# Minibinder design against a mycobacterial response regulator

A tryptophan, with its broad indole ring, is the most distinctive residue of the site considered here. The target is a response regulator transcription factor from Mycobacterium sp., possibly just one domain of it, and the binder was a 63-residue miniprotein with two helices.

Target sequence: LYAAAAEDAGAELARTDHPGEAIRHLNSAFDTYLQHEAITDARRVGRELRLLGVQRRIVRRPRPKTGWDSLTNSELKVVSLIAQGDSNRSVATQLHLSLYTVKNHVHNVFSKLGINSRAQLAQLMRGPG

Starting binder: SEAREARIANLRSAIRALERILERNIREMAESGGPDDDDVLWILMLLRFLAPLKKQLAEAERQ

The predicted pose of the binder on its target:
């Protein structure tokens, strides 16, 4: 992972008395870990930054309200299965969810992606034709 | 055209989101002692979803 490489570089630069460069690499790792919701890793890097005099708070970036980046893990599981042709009932069985929960996830996925049907999802994934 | 560019942007966004989730899941599995059977099935499901998107993106960008 790029974040882990940047963290390793920053830590080495800190050990060899290059704090300006260390801070730059560690900030990059911190931002990348937060972007990927790797909070434990972000906290570790934040401690190293604090030792170098830089205070970073763990403030989770807001999840976007729409678009692919707004989907939760559960919603991504649901959309991946319905895109493969699974029925809501099949999704419910595979994910150990109630049918009502699956229907809610499908509704939320369609709303977040700006579509209102499985056909529109297929068109979004495959293009016209 | 605007429709083509919108579709390319959509495909890139979907691919980025899926790759982020895949990377996070792999990291979490490594931290918790490796994948179990359910983890493996989830990774395979994500890869089956991701592969056609990358193919579609490459085709759209080539046009």
């Amino acid at each position: 992972l790029y974040a882990a490489a940047a963290e390793d570089a920053g830590a080495e630069l800190a050990r060899t008395d290059h704090p300006g460069e260390a801070i730059r690499h560690l900030n990059s790792a911190f931002d990348t870990y937060l972007q990927h919701e790797a909070i434990t890793d972000a906290r570790r890097v934040g401690r190293e930054l604090r030792l170098l005099g830089v205070q970073r708070r763990i403030v989770r970036r807001p999840r976007p309200k729409t678009g692919w980046d707004s989907l939760t893990n559960s919603e991504l599981k649901v959309v991946s299965l319905i895109a493969q042709g699974d029925s809501n009932r099949s999704v419910a069985t595979q994910l150990h969810l109630s049918l009502y929960t699956v229907k809610n996830h499908v509704h939320n996925v369609f709303s977040k992606l700006g579509i209102n049907s499985r056909a529109q999802l297929a068109q979004l994934m495959r293009g016209p034709g | 055209s605007e429709a083509r560019e919108a579709r390319i942007a959509n495909l890139r966004s979907a691919i980025r989101a899926l790759e982020r989730i895949l990377e996070r899941n792999i990291r979490e599995m490594a931290e918790s002692g490796g994948p179990d059977d359910d983890d493996v099935l989830w990774i395979l499901m994500l890869l089956r979803f991701l592969a056609p998107l990358k193919k579609q993106l490459a085709e759209a960008e080539r046009q």

All structures and changes in binding came from computation, and none was observed in an experiment. Mutations were always in the binder, and each mutant was compared with the baseline, the best design up to that point.

1. R24->Q and R27->K changed two arginines in helix 1 of the starting binder, which had no reliable placement on the target. The mutant was expected to bind about as well as the baseline, and neither mutation was kept. Its placement was just as uncertain, leaving no contacts to interpret.

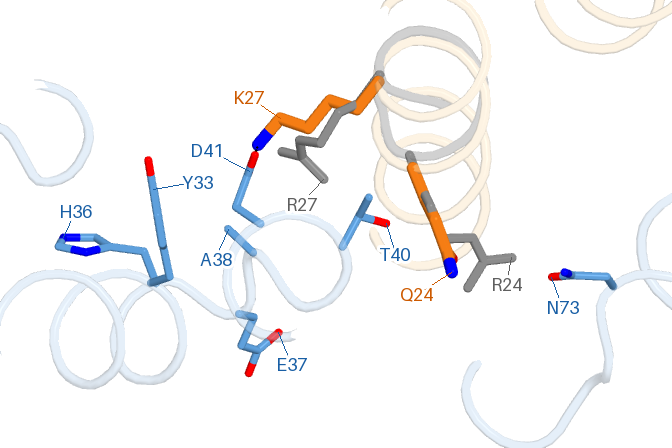
R24->Q and R27->K near target H36, E37 and N73, with old side chains gray, new ones orange and target residues blue. In every panel, a dashed line is a polar contact in that particular model; the description keeps to bonds found in a majority of the models.

2. A17->Q and E23->A in helix 1 came with Q56->K in helix 2, again with no dependable contacts for the old residues. A weaker binder was expected, and the set was dropped. This mutant also lacked a credible pose, so the structure offered no explanation.

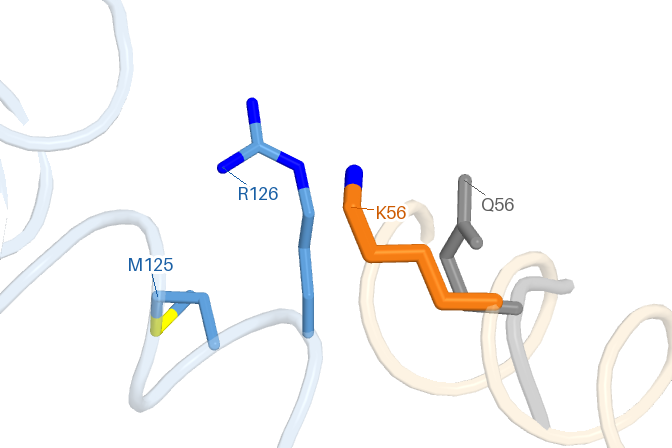
Q56->K beside target M125 and R126.

3. R7->F put an aromatic ring early in helix 1, where the arginine had no assignable partner. The mutant was expected to be a stronger binder and became the baseline. It now had a defined pose, with F7 lying against target M125, R126, G127 and P128. The ring probably provided an anchor by covering methionine, proline and exposed backbone, without bringing a positive charge toward target R126.

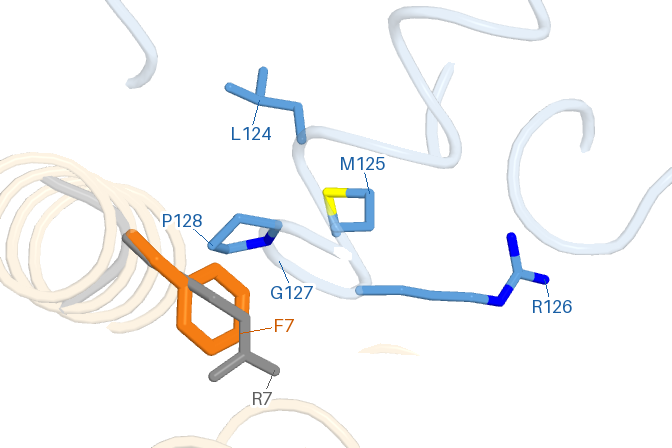
R7->F beside target residues L124 to P128.

4. R24->E reversed the charge of a helix 1 residue that had no lasting contact with the target. The predictions pointed to a stronger binder, and E24 was carried forward. The pose moved, bringing E24 against target R61. Binder A17 also met target D69, binder N25 hydrogen-bonded to target N73, and binder D39 formed a salt bridge with target R57. An acid plausibly suited this arginine-rich stretch better than another arginine did.

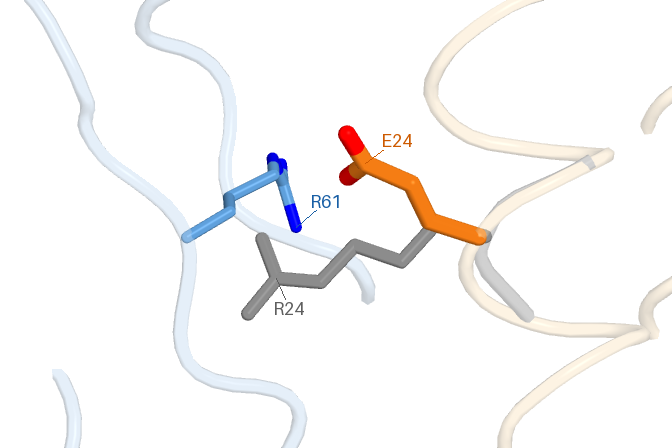
R24->E with target R61.

5. N25->H and E28->Q altered two helix 1 residues, the first hydrogen-bonded to target N73 and the second resting on target V59. The pair was expected to make a weaker binder and was discarded. Neither new residue held a steady contact. Losing either interaction, or a negative charge near the target's arginines, could have been responsible.

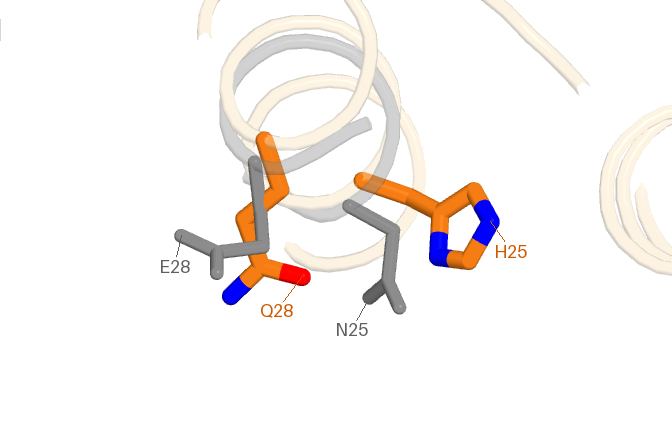
N25->H and E28->Q, with no target residue near enough to be drawn.

6. M45->I replaced a helix 2 methionine that lay across target K77 and L81. This mutant was expected to be a weaker binder, so methionine stayed. I45 reached only L81, and a new hydrogen bond from binder R48 to target Q84 apparently did not compensate. The shorter, branched side chain probably covered this surface less well.

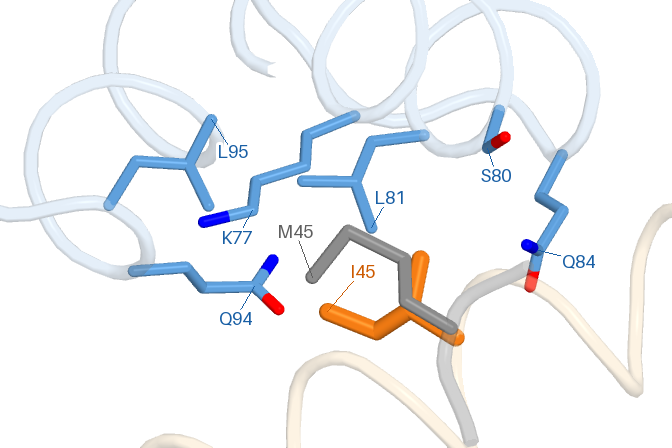
M45->I among target K77, S80, L81 and L95.

7. W42->I shrank a helix 2 residue that sat against target N73 and K77. The result was expected to be a stronger binder and took over as the baseline. I42 kept both partners. Binder I21 gained contact with target R57, binder E24 formed a salt bridge to that arginine, and binder E28 met target I58. The contact of binder N10 with target L124 and the salt bridge from binder D39 were lost. Removing bulk may have let the neighboring residues settle more favorably.

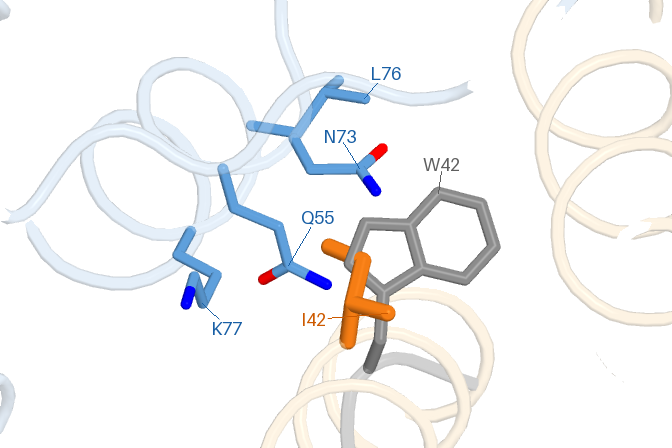
W42->I near target N73, L76 and K77.

8. E24->K reversed the charge of a glutamate that now bridged to target R57 and R61 and touched target V59. A much weaker binder was expected, and the mutation was rejected. K24 found no stable partner and the pose shifted. Binder N10 regained target L124, but binder I21, E28 and D36 lost their contacts with target R57, I58 and R50, respectively. Together with mutant 4, this suggested that the nearby arginines favored an acid over a base.

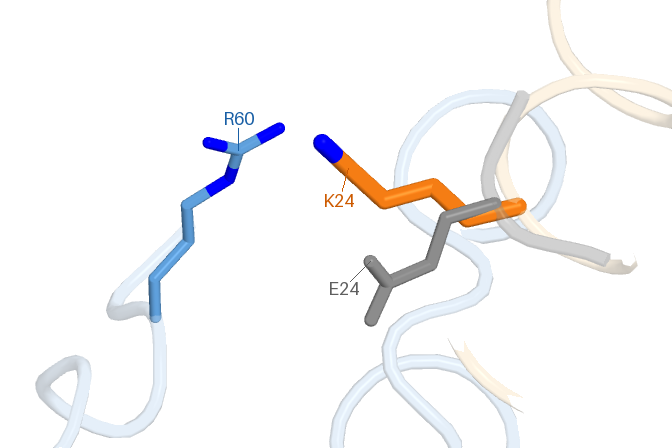
E24->K with target R60.

9. R20->Y removed a helix 1 arginine that formed a salt bridge with target D69 but also lay near the like charge of target R61. The mutant was expected to be a far weaker binder, and R20 was retained. Y20 rested on target I39 in a shifted pose. Binder F7 and N10 gained contacts around target W68, L124 and M125, but binder I21 left target R57, and the salt bridges from binder E24 and D36 disappeared. The arginine's help in positioning the helix probably outweighed any repulsion.

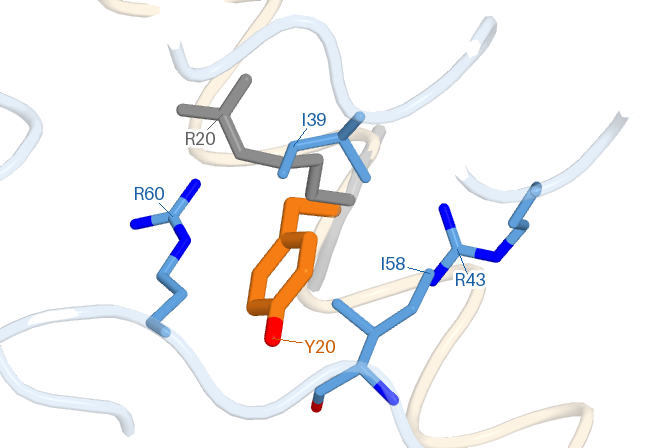
R20->Y near target I39, R43, I58 and R60.

10. A17->R enlarged a helix 1 alanine that lay against target W68 and D69, while L46->I reshaped a helix 2 leucine touching target L76. Together they were expected to give a much weaker binder, and both were dropped. The mutant could no longer be placed reliably. Crowding beside the tryptophan was a plausible cause, although the effect of I46 could not be separated.

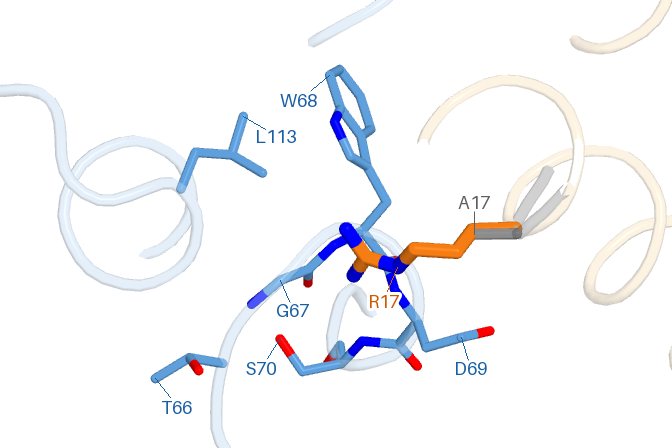
A17->R near target W68, D69 and S70.

11. R4->I and L18->T were both in helix 1, where R4 had no consistent partner and L18 touched target W68. This mutant was expected to be a stronger binder, and both mutations entered the baseline. In a shifted pose, I4 grazed target P128 and T18 lay on target L76. Binder N10 hydrogen-bonded to target W68 and to the backbone of target L124, also resting against that leucine. Binder A17 lost target D69, and binder R20 left both its salt bridge and the repulsion from target R61. The reseating may explain the gain, but neither mutation was tested alone.

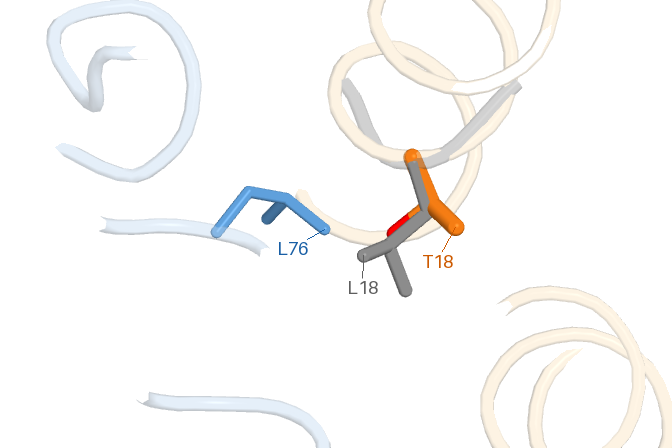
L18->T beside target L76.

12. A17->E, R20->P and M45->A spanned both helices. A17 had touched target W68, R20 had hydrogen-bonded to the backbone of target D69 while lying near target R63, and M45 had covered target K77, L81 and L95. The expectation was a far weaker binder, and the baseline stood. No trustworthy pose remained. Glutamate could have crowded the tryptophan, proline could have disrupted the helix, and alanine removed much nonpolar surface, so no single cause could be assigned.

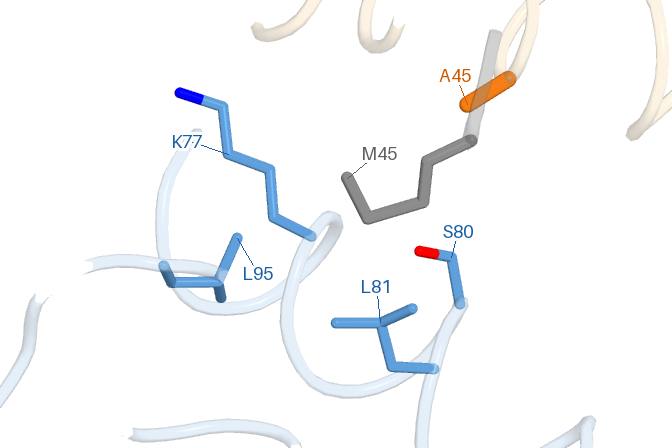
M45->A among target K77, S80, L81 and L95.

13. D38->L and Q56->K replaced two hydrogen-bonding residues in helix 2, whose partners were target H96 and the backbone of target M125, respectively. Expected binding was essentially unchanged, and the pair was not adopted. L38 leaned on H96, K56 only brushed target M125 and R126, and binder N25 lost its hydrogen bond to target N73. These bonds may have been dispensable, or the nonpolar contact may have offset their loss.

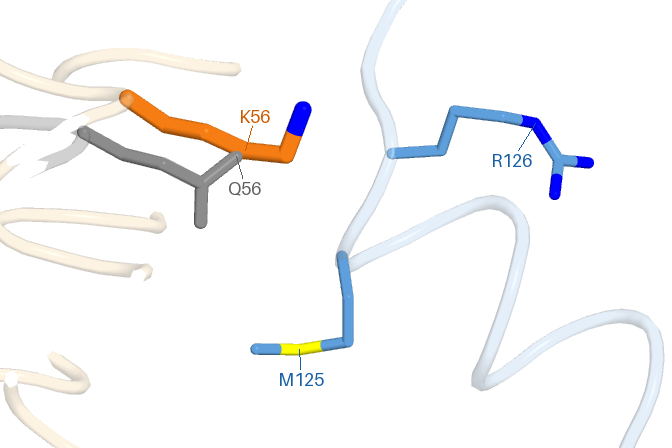
Q56->K next to target M125 and R126.

14. A17->N changed only the alanine lying against target W68. It was expected to yield a weaker binder, and alanine was kept. N17 still touched W68 and added a hydrogen bond to its backbone, but binder R20 and N25 lost theirs to target D69 and N73. The larger side chain probably disturbed the seating of helix 1, at a greater cost than one new bond repaid.

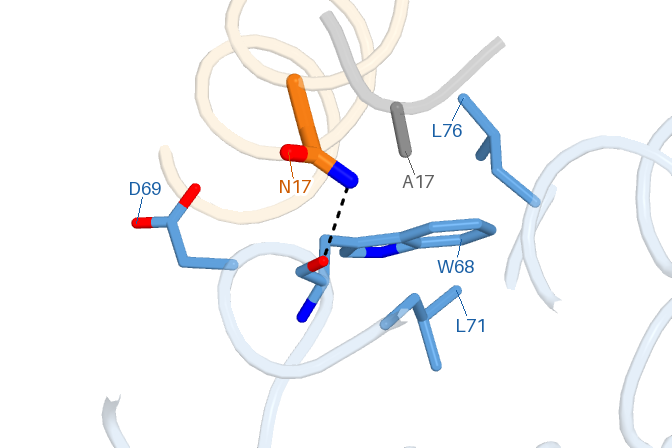
A17->N near target W68, D69, L71 and L76.

15. N10->I and I21->L in helix 1 were combined with F49->S in helix 2. N10 had hydrogen-bonded to target W68 and L124, I21 had touched target N73 and L76, and F49 had contacted target W68, S80, A83 and M125. The mutant was expected to be a much weaker binder and was set aside. Its pose became uncertain. Removing the well-surrounded ring was a likely contributor, though the other mutations could have shared the cost.

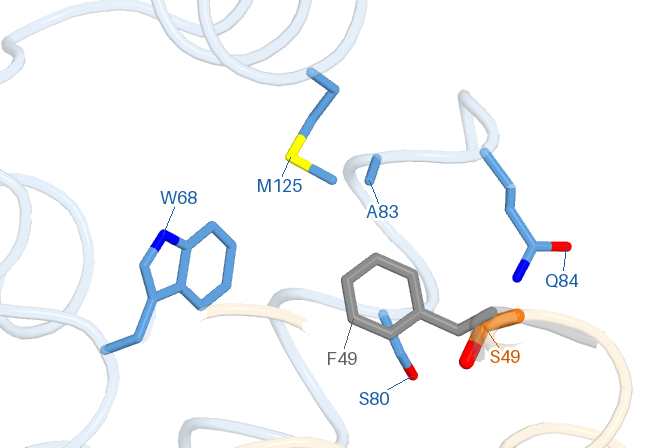
F49->S among target W68, S80, A83 and M125.

16. I21->V in helix 1 came with L41->R and Q56->K in helix 2. I21 had rested on target N73 and L76, L41 had no regular partner, and Q56 had hydrogen-bonded to the backbone of target M125. A stronger binder was expected, and all three were carried forward. V21 kept both contacts, R41 lay along target Q94 and hydrogen-bonded to its backbone, and K56 only skimmed target M125 and R126. Binder E24 gained a hydrogen bond to target N73, while binder R20 lost its bond to target D69. The arginine's reach may have helped, but its contribution was not isolated.

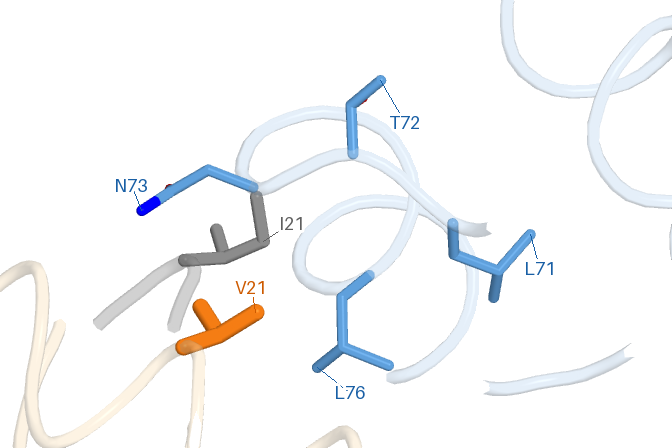
I21->V near target L71, T72, N73 and L76.

17. N10->F and A30->K in helix 1 accompanied M45->I in helix 2. N10 had hydrogen-bonded to target W68 and L124, A30 had no settled contact, and M45 had spanned target K77, L81 and L95. The mutant was expected to be neither a stronger nor a weaker binder, and the baseline remained. F10 lay against target W68, L124 and M125, K30 found no partner, I45 reached only target L81, and binder R41 no longer rested on target Q94. Since M45->I alone had been unfavorable in mutant 6, the new ring may have offset its cost.

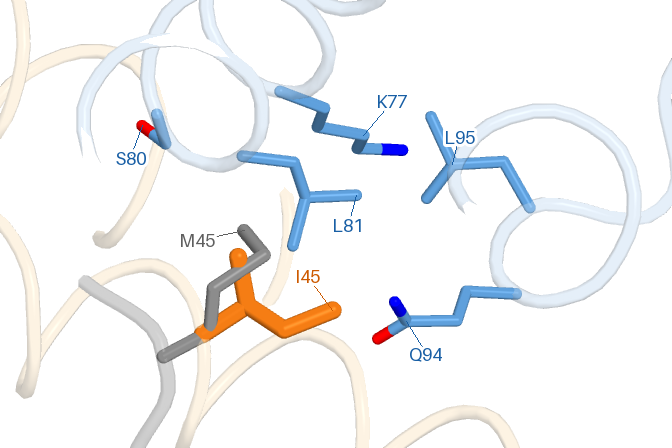
M45->I near target K77, L81, Q94 and L95.

The best design overall was mutant 16, which carried R4->I, R7->F, L18->T, I21->V, R24->E, L41->R, W42->I and Q56->K. It had a confidently modelled interface and was expected to be a far stronger binder than the starting design.

Final binder: SEAIEAFIANLRSAIRATERVLEENIREMAESGGPDDDDVRIILMLLRFLAPLKKKLAEAERQ

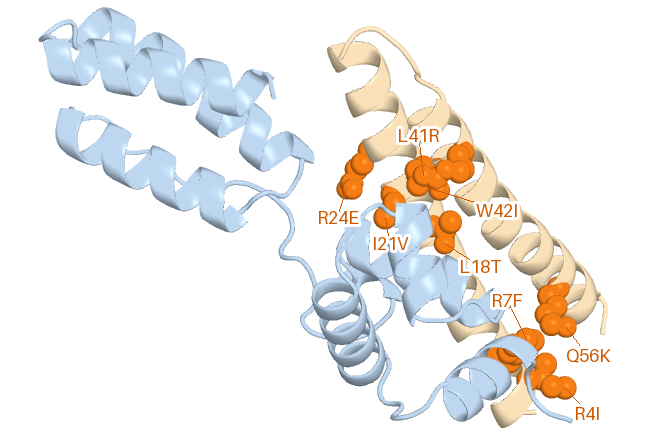
The final complex, with the target pale blue, the binder pale orange and side chains that differ from the start as orange spheres.

The predictions favored a binder that surrounded target W68 with small side chains at positions 13, 14 and 17 and an aromatic ring at 49, which also reached target M125. Another ring, at binder position 7, covered target M125 to P128. Position 10 suited a hydrogen-bonding asparagine, although phenylalanine appeared tolerable in combination.

Further along the interface, the favored design placed compact residues at 18 and 21 against target L76, isoleucine rather than tryptophan at 42, and a long, flexible methionine at 45 across target K77, L81 and L95. Among its polar contacts, binder R16 paired with target D69, R20 with the backbone of target L71, E24 and N25 with target N73, D38 with target H96, and R41 with target Q94. The preference for an acid at 24 was established in earlier poses, where it faced the target's arginines.

The predictions argued against a positive charge at 24, tyrosine in place of R20, a shorter side chain at 45, and anything larger than alanine at 17, even when it added a hydrogen bond. They also disfavored removing the ring at 49, though that was tested only alongside other mutations.